# Designing a minibinder for glutamine-binding protein

The target is the glutamine-binding protein of Geobacillus stearothermophilus.

Target sequence: CSSESSTTNKEDGAKSTETSAGTNTLEKIKKRGKLIVGVKYDLNLFGLKNPETGKVEGFDIDIAKGLAKKILGDENKIELKEVTSKTRIPMLNNGEIDAIIGTMTITEERKKEVDFSDVYFMAGQSLLVKKDSKINSVKDLKKGMTVLTAKGSTSAQNIRKVAPEVNVLEFENYAEAFTALKAGQGDALTTDNALLWGMAKQDPNYRVLDETFSKEPYGIGSAKETKNYCKSLTNT

Starting binder: GSSDDDEEMMELFYEMQQALLKAMKAALESGDADSDKLMKELMKLMRMLYEMMQAFQAEKRRKAAQ

Computed backbone of the complex, before any changes:
Amino acid sequence: CSSESSTTNKEDGAKSTETSAGTNTLEKIKKRGKLIVGVKYDLNLFGLKNPETGKVEGFDIDIAKGLAKKILGDENKIELKEVTSKTRIPMLNNGEIDAIIGTMTITEERKKEVDFSDVYFMAGQSLLVKKDSKINSVKDLKKGMTVLTAKGSTSAQNIRKVAPEVNVLEFENYAEAFTALKAGQGDALTTDNALLWGMAKQDPNYRVLDETFSKEPYGIGSAKETKNYCKSLTNT
Amino acid sequence: GSSDDDEEMMELFYEMQQALLKAMKAALESGDADSDKLMKELMKLMRMLYEMMQAFQAEKRRKAAQ
Repeated sequence: CSSESSTTNKEDGAKSTETSAGTNTLEKIKKRGKLIVGVKYDLNLFGLKNPETGKVEGFDIDIAKGLAKKILGDENKIELKEVTSKTRIPMLNNGEIDAIIGTMTITEERKKEVDFSDVYFMAGQSLLVKKDSKINSVKDLKKGMTVLTAKGSTSAQNIRKVAPEVNVLEFENYAEAFTALKAGQGDALTTDNALLWGMAKQDPNYRVLDETFSKEPYGIGSAKETKNYCKSLTNT
Repeated sequence: GSSDDDEEMMELFYEMQQALLKAMKAALESGDADSDKLMKELMKLMRMLYEMMQAFQAEKRRKAAQ
């Protein structure tokens, strides 16, 4: 590709300071000697900070260690940073983290902003309801009912697709959505089932439906690399 | 054909992930001393399953590139 040959001739002699968009994180990681990974801290089994030890543990951290071993030869050369559904892509794209391993669904829209690994886990979205609720399936969601969720995830789009007549209220985070549910402002709360299990454990008056109504393939997010395109063309 | 078999295998991996998660959830809720040992074994199985999935997907990509 012509971009590899000379697009920066004047600056090429010194360094590519601007500007080569700085999107190749692999060389940065190797030079720094540490992989910085955005993970969730509040999801039991995936990424949970232990309040007694301060240690964050879970499946997503195990994957991060494996990646550090592959890249740096040492699974202990990681640094973890907390992400949320709202913050994870911005933090990746501004360089605060090298990768997102934070329960992030692969979508075509997100592929425009990040590169994705293969699927590492298939989650599903479900409903959190009061234990005595008559709602036992998404098919029980009727006109006049209200489903609560949070901004920045696929939950609102998915629930509107499977139950188009319900009202959907989106909150800044799931804690606010859960508070609203407990105050009687909705009939159900929707997100990935693992987060709903945490809410049900927190308040035994609520249950999570076994049914899932979406497939949420999780992938590892990384910054888009312009050189991958050029290298792919030259290698064929 | 073979793409149907590949899709069926991926669904099996996903079902096994869900079964392991349910077992892990149950172990966490019990909270006794035996549950700590069980949790460690379940995490090992989840890691093994993840590695099997990655190997299968890598082979699938290799075949598609031919």

All structures and effects described here are computational predictions, and none has been checked by experiment.

## Helix 2 beside the target's D118

The first candidate changes K to R at position 37 and Q to R at position 57, both in the binder's helix 2. K37 makes no lasting contact with the target, while Q57 rests against the target's D118.

Predicted binding is stronger, and both mutations are kept. R57 adds a salt bridge to D118 and a hydrogen bond to the backbone of the target's V119. Since R37 stays out of the interface, the longer, positively charged side chain at 57 is the likelier cause, though neither mutation is tried alone.

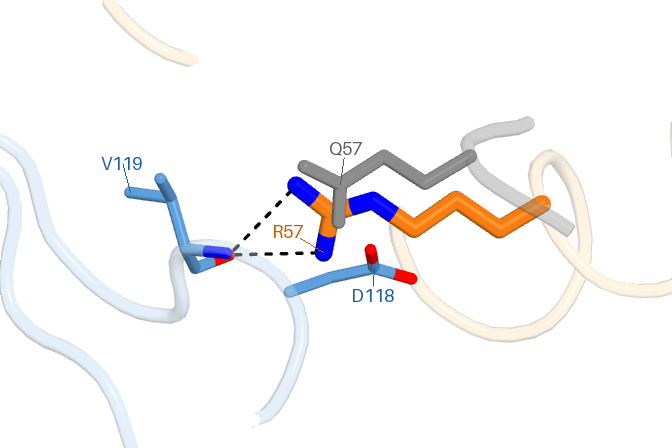
Q to R at position 57, with the old side chain in gray, the new one in orange and the target's D118 and V119 in blue. In every panel, a dashed line is a polar contact in that particular model; the text counts only contacts that most of the models share.

## Both helices along the target's Y120–M122 strand

The next candidate has Q to E at position 17 and Y to F at position 50. Q17, in helix 1, hydrogen-bonds to the target's backbone at Y120 and M122 and leans on F121. Y50, in helix 2, lies against the target's F59, I63 and Y120.

The result is a large predicted loss, with no reliable placement of the binder to inspect. Burying a charge or removing the tyrosine hydroxyl could each be responsible.

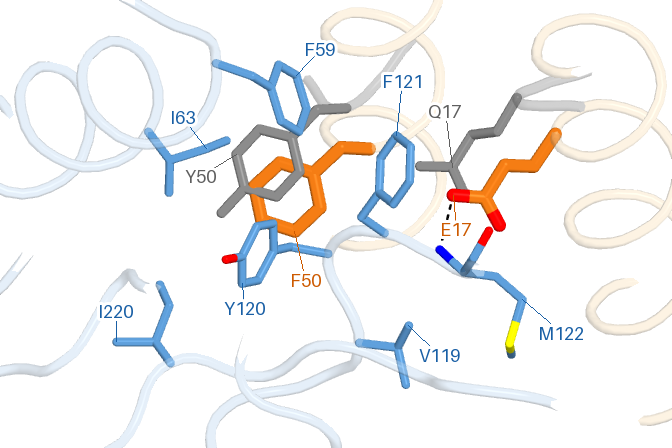
Q to E at position 17 and Y to F at position 50, near the target's F59, I63 and Y120 to M122.

Another candidate combines Q to V at position 18 with R to N at position 57. Q18 hydrogen-bonds to the backbone of the target's M122, and R57 holds the target's D118 and V119.

Predicted affinity decreases. Valine, whose side chain cannot hydrogen-bond, only grazes M122. Asparagine still touches D118 but gives up the salt bridge and backbone bond. Polar interactions are lost at both sites, so both may contribute.

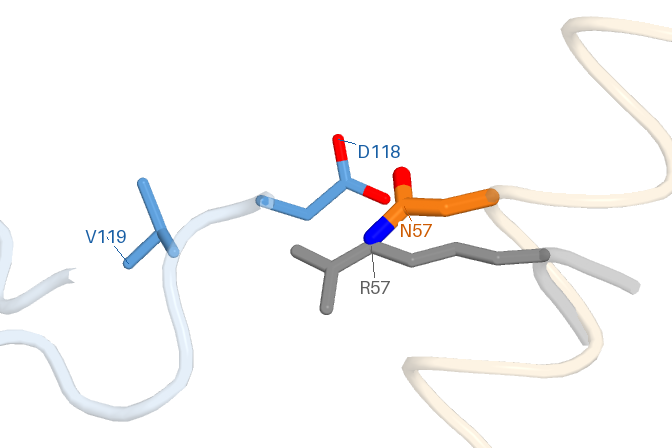
R to N at position 57, beside the target's D118 and V119.

In helix 2, M to V at position 46 comes with Y to M at position 50. M46 contacts the target's F59 and F121, next to the patch that Y50 covers.

Predicted binding is much weaker, and no trustworthy bound arrangement emerges. Both replacements are smaller and may leave this hydrophobic surface poorly covered.

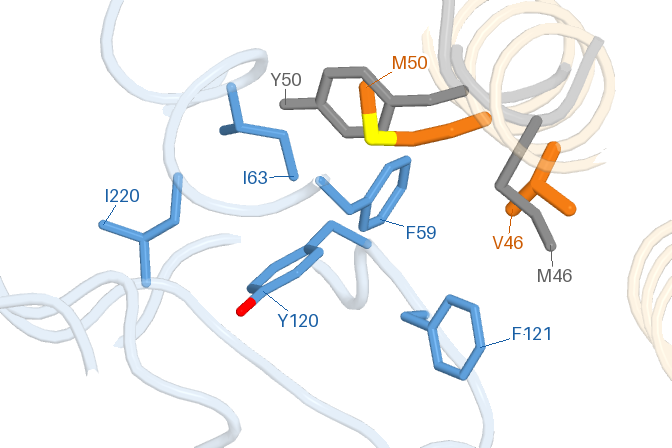
M to V at position 46 and Y to M at position 50, with the target's F59, I63, Y120 and F121.

The following candidate changes L to I at position 21 and R to Q at position 57. L21 sits against the target's F121, A194 and W197, while R57 pairs with the target's D118.

Predicted affinity is about the same, and neither mutation is kept. I21 touches the target's F46 and F121, and Q57 loses the salt bridge. New contacts from the binder's L28 and E29 to the target's W197 may compensate, or the arginine may matter less than it first appeared to.

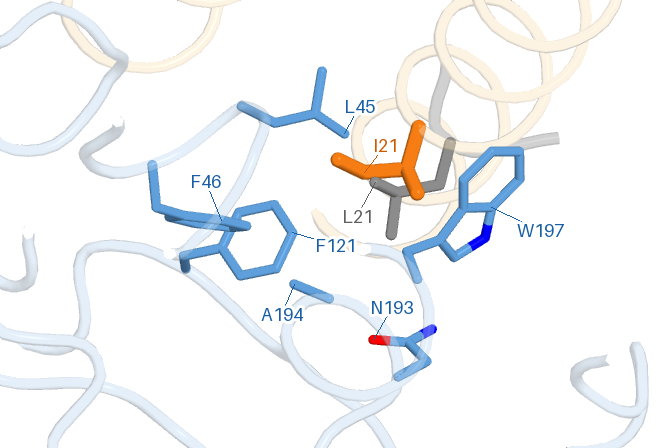
L to I at position 21, among the target's F46, F121, A194 and W197.

Next, D to Q at position 36 accompanies M to V at position 46. D36 has no persistent partner, whereas M46 reaches the target's F59 and F121.

This candidate underperforms badly in silico and cannot be placed with confidence. Valine at 46 is now common to two large predicted losses, which suggests that a short, branched side chain cannot match methionine's reach. A contribution from position 36 remains possible.

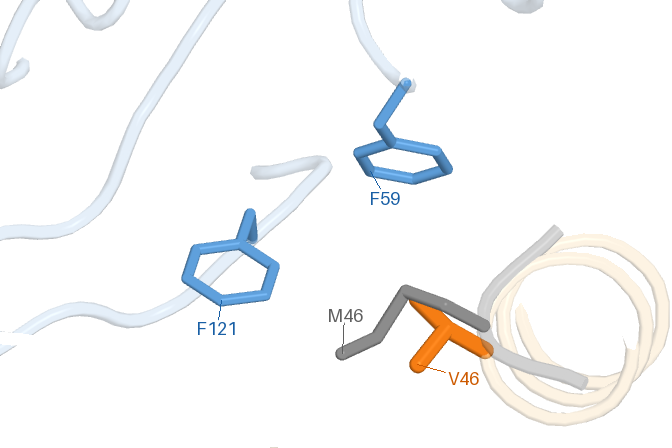
M to V at position 46, facing the target's F59 and F121.

A further candidate pairs Q to E at position 17 with M to I at position 39. Q17 bonds to the target's backbone at Y120 and M122, and M39 touches the target's L45.

Predicted affinity falls sharply. I39 still reaches L45, but E17 loses the bond to Y120, and the binder's Q18 lets go of M122. Glutamine can both donate and accept hydrogen bonds, whereas charged glutamate only accepts. That could explain why both E17 candidates fare poorly.

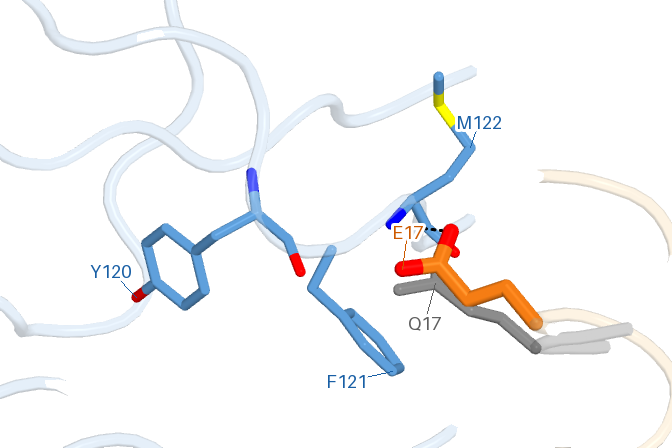
Q to E at position 17, along the target's Y120, F121 and M122.

Then come Q to T at position 18 and D to W at position 36. Q18 bonds to the target's M122 backbone, while D36 has no regular contact.

The predicted loss is large, and the binder's position is too uncertain to interpret. Threonine may be too short to reach the strand. However, both candidates that replace D36 do badly, so it may have a role that target contacts do not reveal.

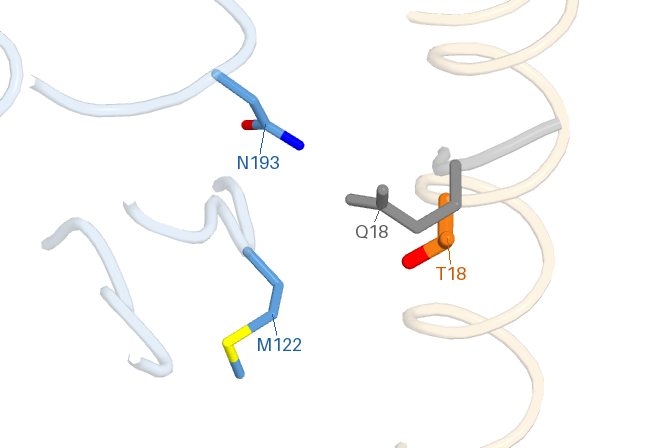
Q to T at position 18, near the target's M122 and N193.

## Helix 1 against the target's W197 and K201

This candidate makes K to V at position 25 and L to D at position 28. K25 lies on the target's W197 and forms a salt bridge with its D210. L28, in the binder's loop, touches the target's K201.

There is a slight predicted gain, and both mutations are carried forward. V25 stays on W197 without the salt bridge, while D28 forms one with K201. The binder's Q18 and K22 also settle against W197. The new charge pair and extra packing may narrowly outweigh what is lost.

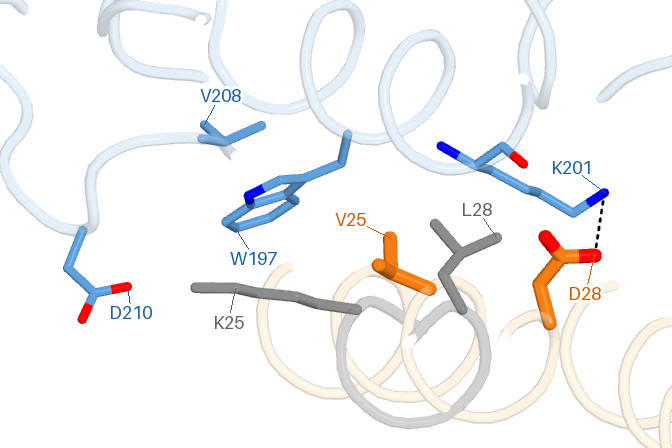
K to V at position 25 and L to D at position 28, with the target's W197, K201 and D210.

On that background, Q to N at position 18 is paired with Y to V at position 50. Q18 now hydrogen-bonds to the target's M122 and N193 and touches W197. Y50 covers the target's F59, I63 and Y120.

Predicted binding is weaker. N18, one methylene shorter, merely brushes M122 and N193, and the binder's L21 and K22 come off W197. V50 keeps tyrosine's partners, so a loosened helix 1 is a plausible cause, although valine's smaller surface could also matter.

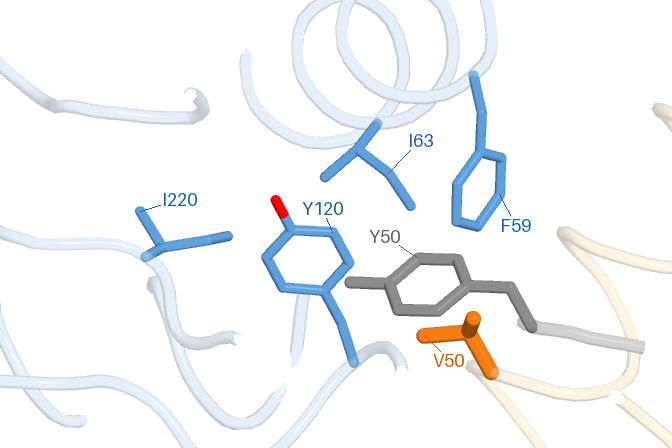
Y to V at position 50, against the target's F59, I63 and Y120.

Another candidate has Q to Y at position 18 and D to G at position 34. Q18 spans the target's M122, N193 and W197, and D34 has no settled contact.

Predicted affinity is essentially unchanged, so the best design so far stands. Y18 only skims N193 and W197, while the binder's Q54 and R61 pick up the target's T236 and T234, respectively. Losses along one helix may be balanced by gains along the other.

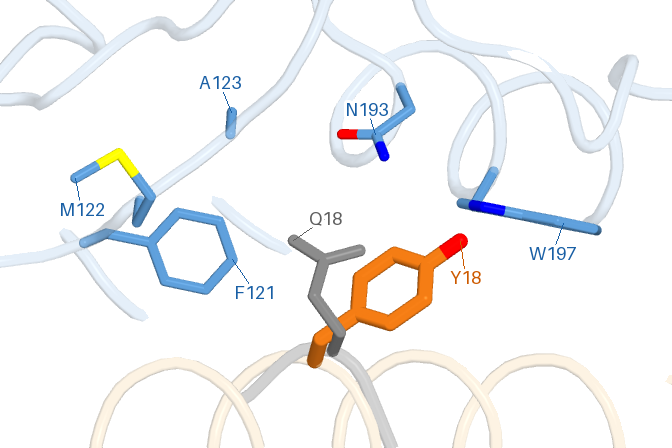
Q to Y at position 18, near the target's M122, N193 and W197.

The next candidate introduces Q to F at position 18 and L to F at position 21. Q18 has the same partners as before, and L21 now contacts the target's L45, A194 and W197.

It outperforms the best design so far in silico and takes its place. F18 lies against the target's F121, N193, A194 and W197. F21 keeps leucine's partners and adds the target's F46 and F121. The rings probably fill this aromatic surface well enough to offset the loss of Q18's hydrogen bonds and D28's salt bridge, though their separate shares are unknown.

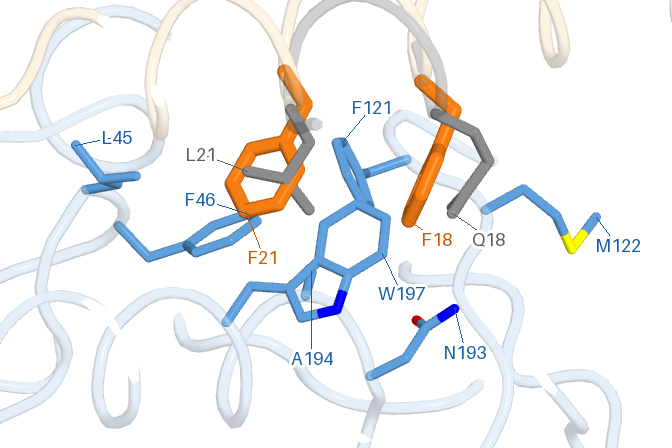
Q to F at position 18 and L to F at position 21, among the target's L45, F46, F121, A194 and W197.

## The target's F59–D62 patch and nearby strand

In helix 2, a candidate changes M to T at position 43 and Q to E at position 54. M43 rests on the target's G58, F59 and D62, and Q54 just reaches the target's D118.

Predicted binding holds level, and the mutations are not adopted. T43 retains only a light touch on D62, but E54 forms a salt bridge with the target's K70. Charge pairing may make up for the reduced packing.

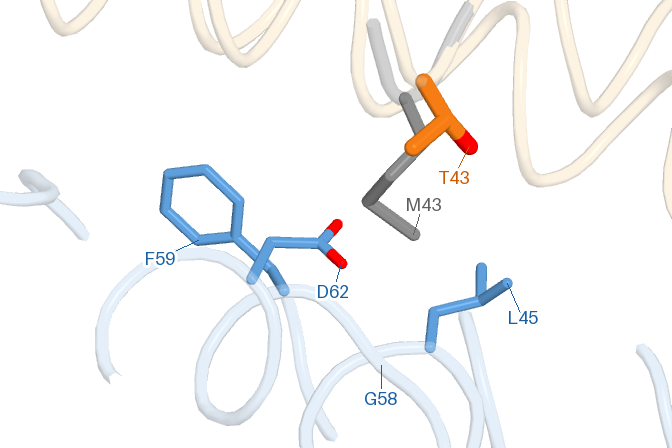
M to T at position 43, beside the target's G58, F59 and D62.

In helix 1, Q to N at position 17 comes with F to Q at position 18. Q17 bonds to the target's Y120 and M122, while F18 contacts its F121, N193, A194 and W197.

There is no clear change in predicted affinity, and the best design so far is retained. N17 and Q18 both hydrogen-bond to the M122 backbone. Phenylalanine at 18 therefore seems dispensable here, perhaps because an amide's hydrogen bond can substitute for the ring's packing.

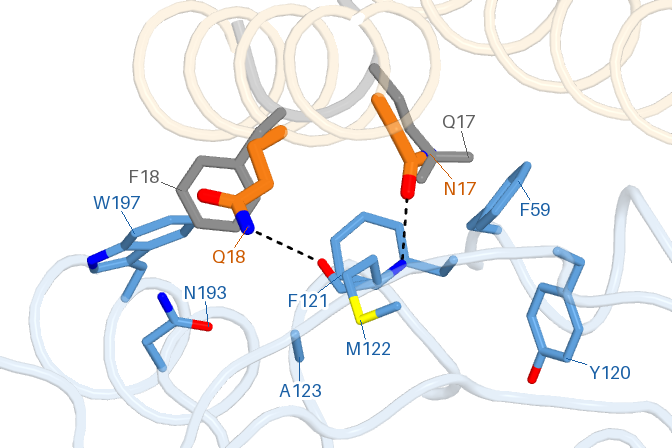
Q to N at position 17 and F to Q at position 18, with the target's Y120 to M122, N193 and W197.

A further candidate carries F to I at position 21 and M to I at position 43. F21 touches the target's L45, F46, F121, A194 and W197, and M43 covers its G58, F59 and D62.

Predicted affinity decreases steeply. I21 loses A194 and W197, and I43 hardly reaches D62. Isoleucine at 21 and a short residue at 43 each appeared earlier in neutral candidates, so the cost may come from giving up the ring while also thinning the other helix's packing.

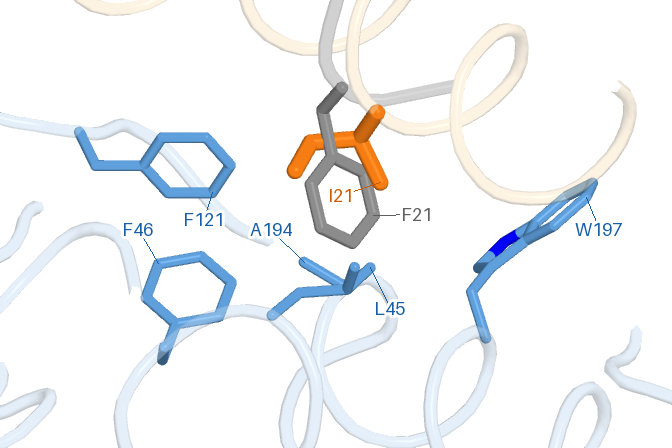
F to I at position 21, among the target's L45, F46, F121, A194 and W197.

## The whole interface

The best design overall is the candidate that introduced F18 and F21, which also carries V25, D28, R37 and R57. Its predicted binding is far stronger than the starting binder's, with moderate confidence in the modelled interface.

Final binder: GSSDDDEEMMELFYEMQFALFKAMVAADESGDADSDRLMKELMKLMRMLYEMMQAFRAEKRRKAAQ

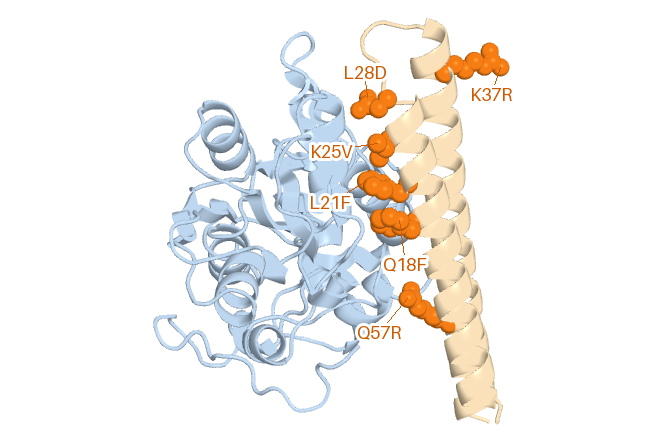
The final complex, with the target in pale blue, the binder in pale orange and side chains that differ from the start as orange spheres.

On helix 1, the predictions favor a neutral amide at position 17 to hydrogen-bond with the target's strand, and a large hydrophobic residue at 21, preferably phenylalanine, against the target's F121 and W197. Position 18 accepts phenylalanine or glutamine. V25 and D28 together offer a small predicted benefit near the target's W197 and K201.

On helix 2, they favor methionine at 46 and tyrosine at 50 over the target's F59, I63, Y120 and F121, with arginines at 57 and 61 beside its D118. Methionine suits position 43, although both it and R57 appear replaceable in some combinations.

The changes to avoid, all judged from paired mutations, are glutamate at 17, short side chains at 18, valine at 46, replacement of D36 or Y50, and isoleucine at 21 and 43 together.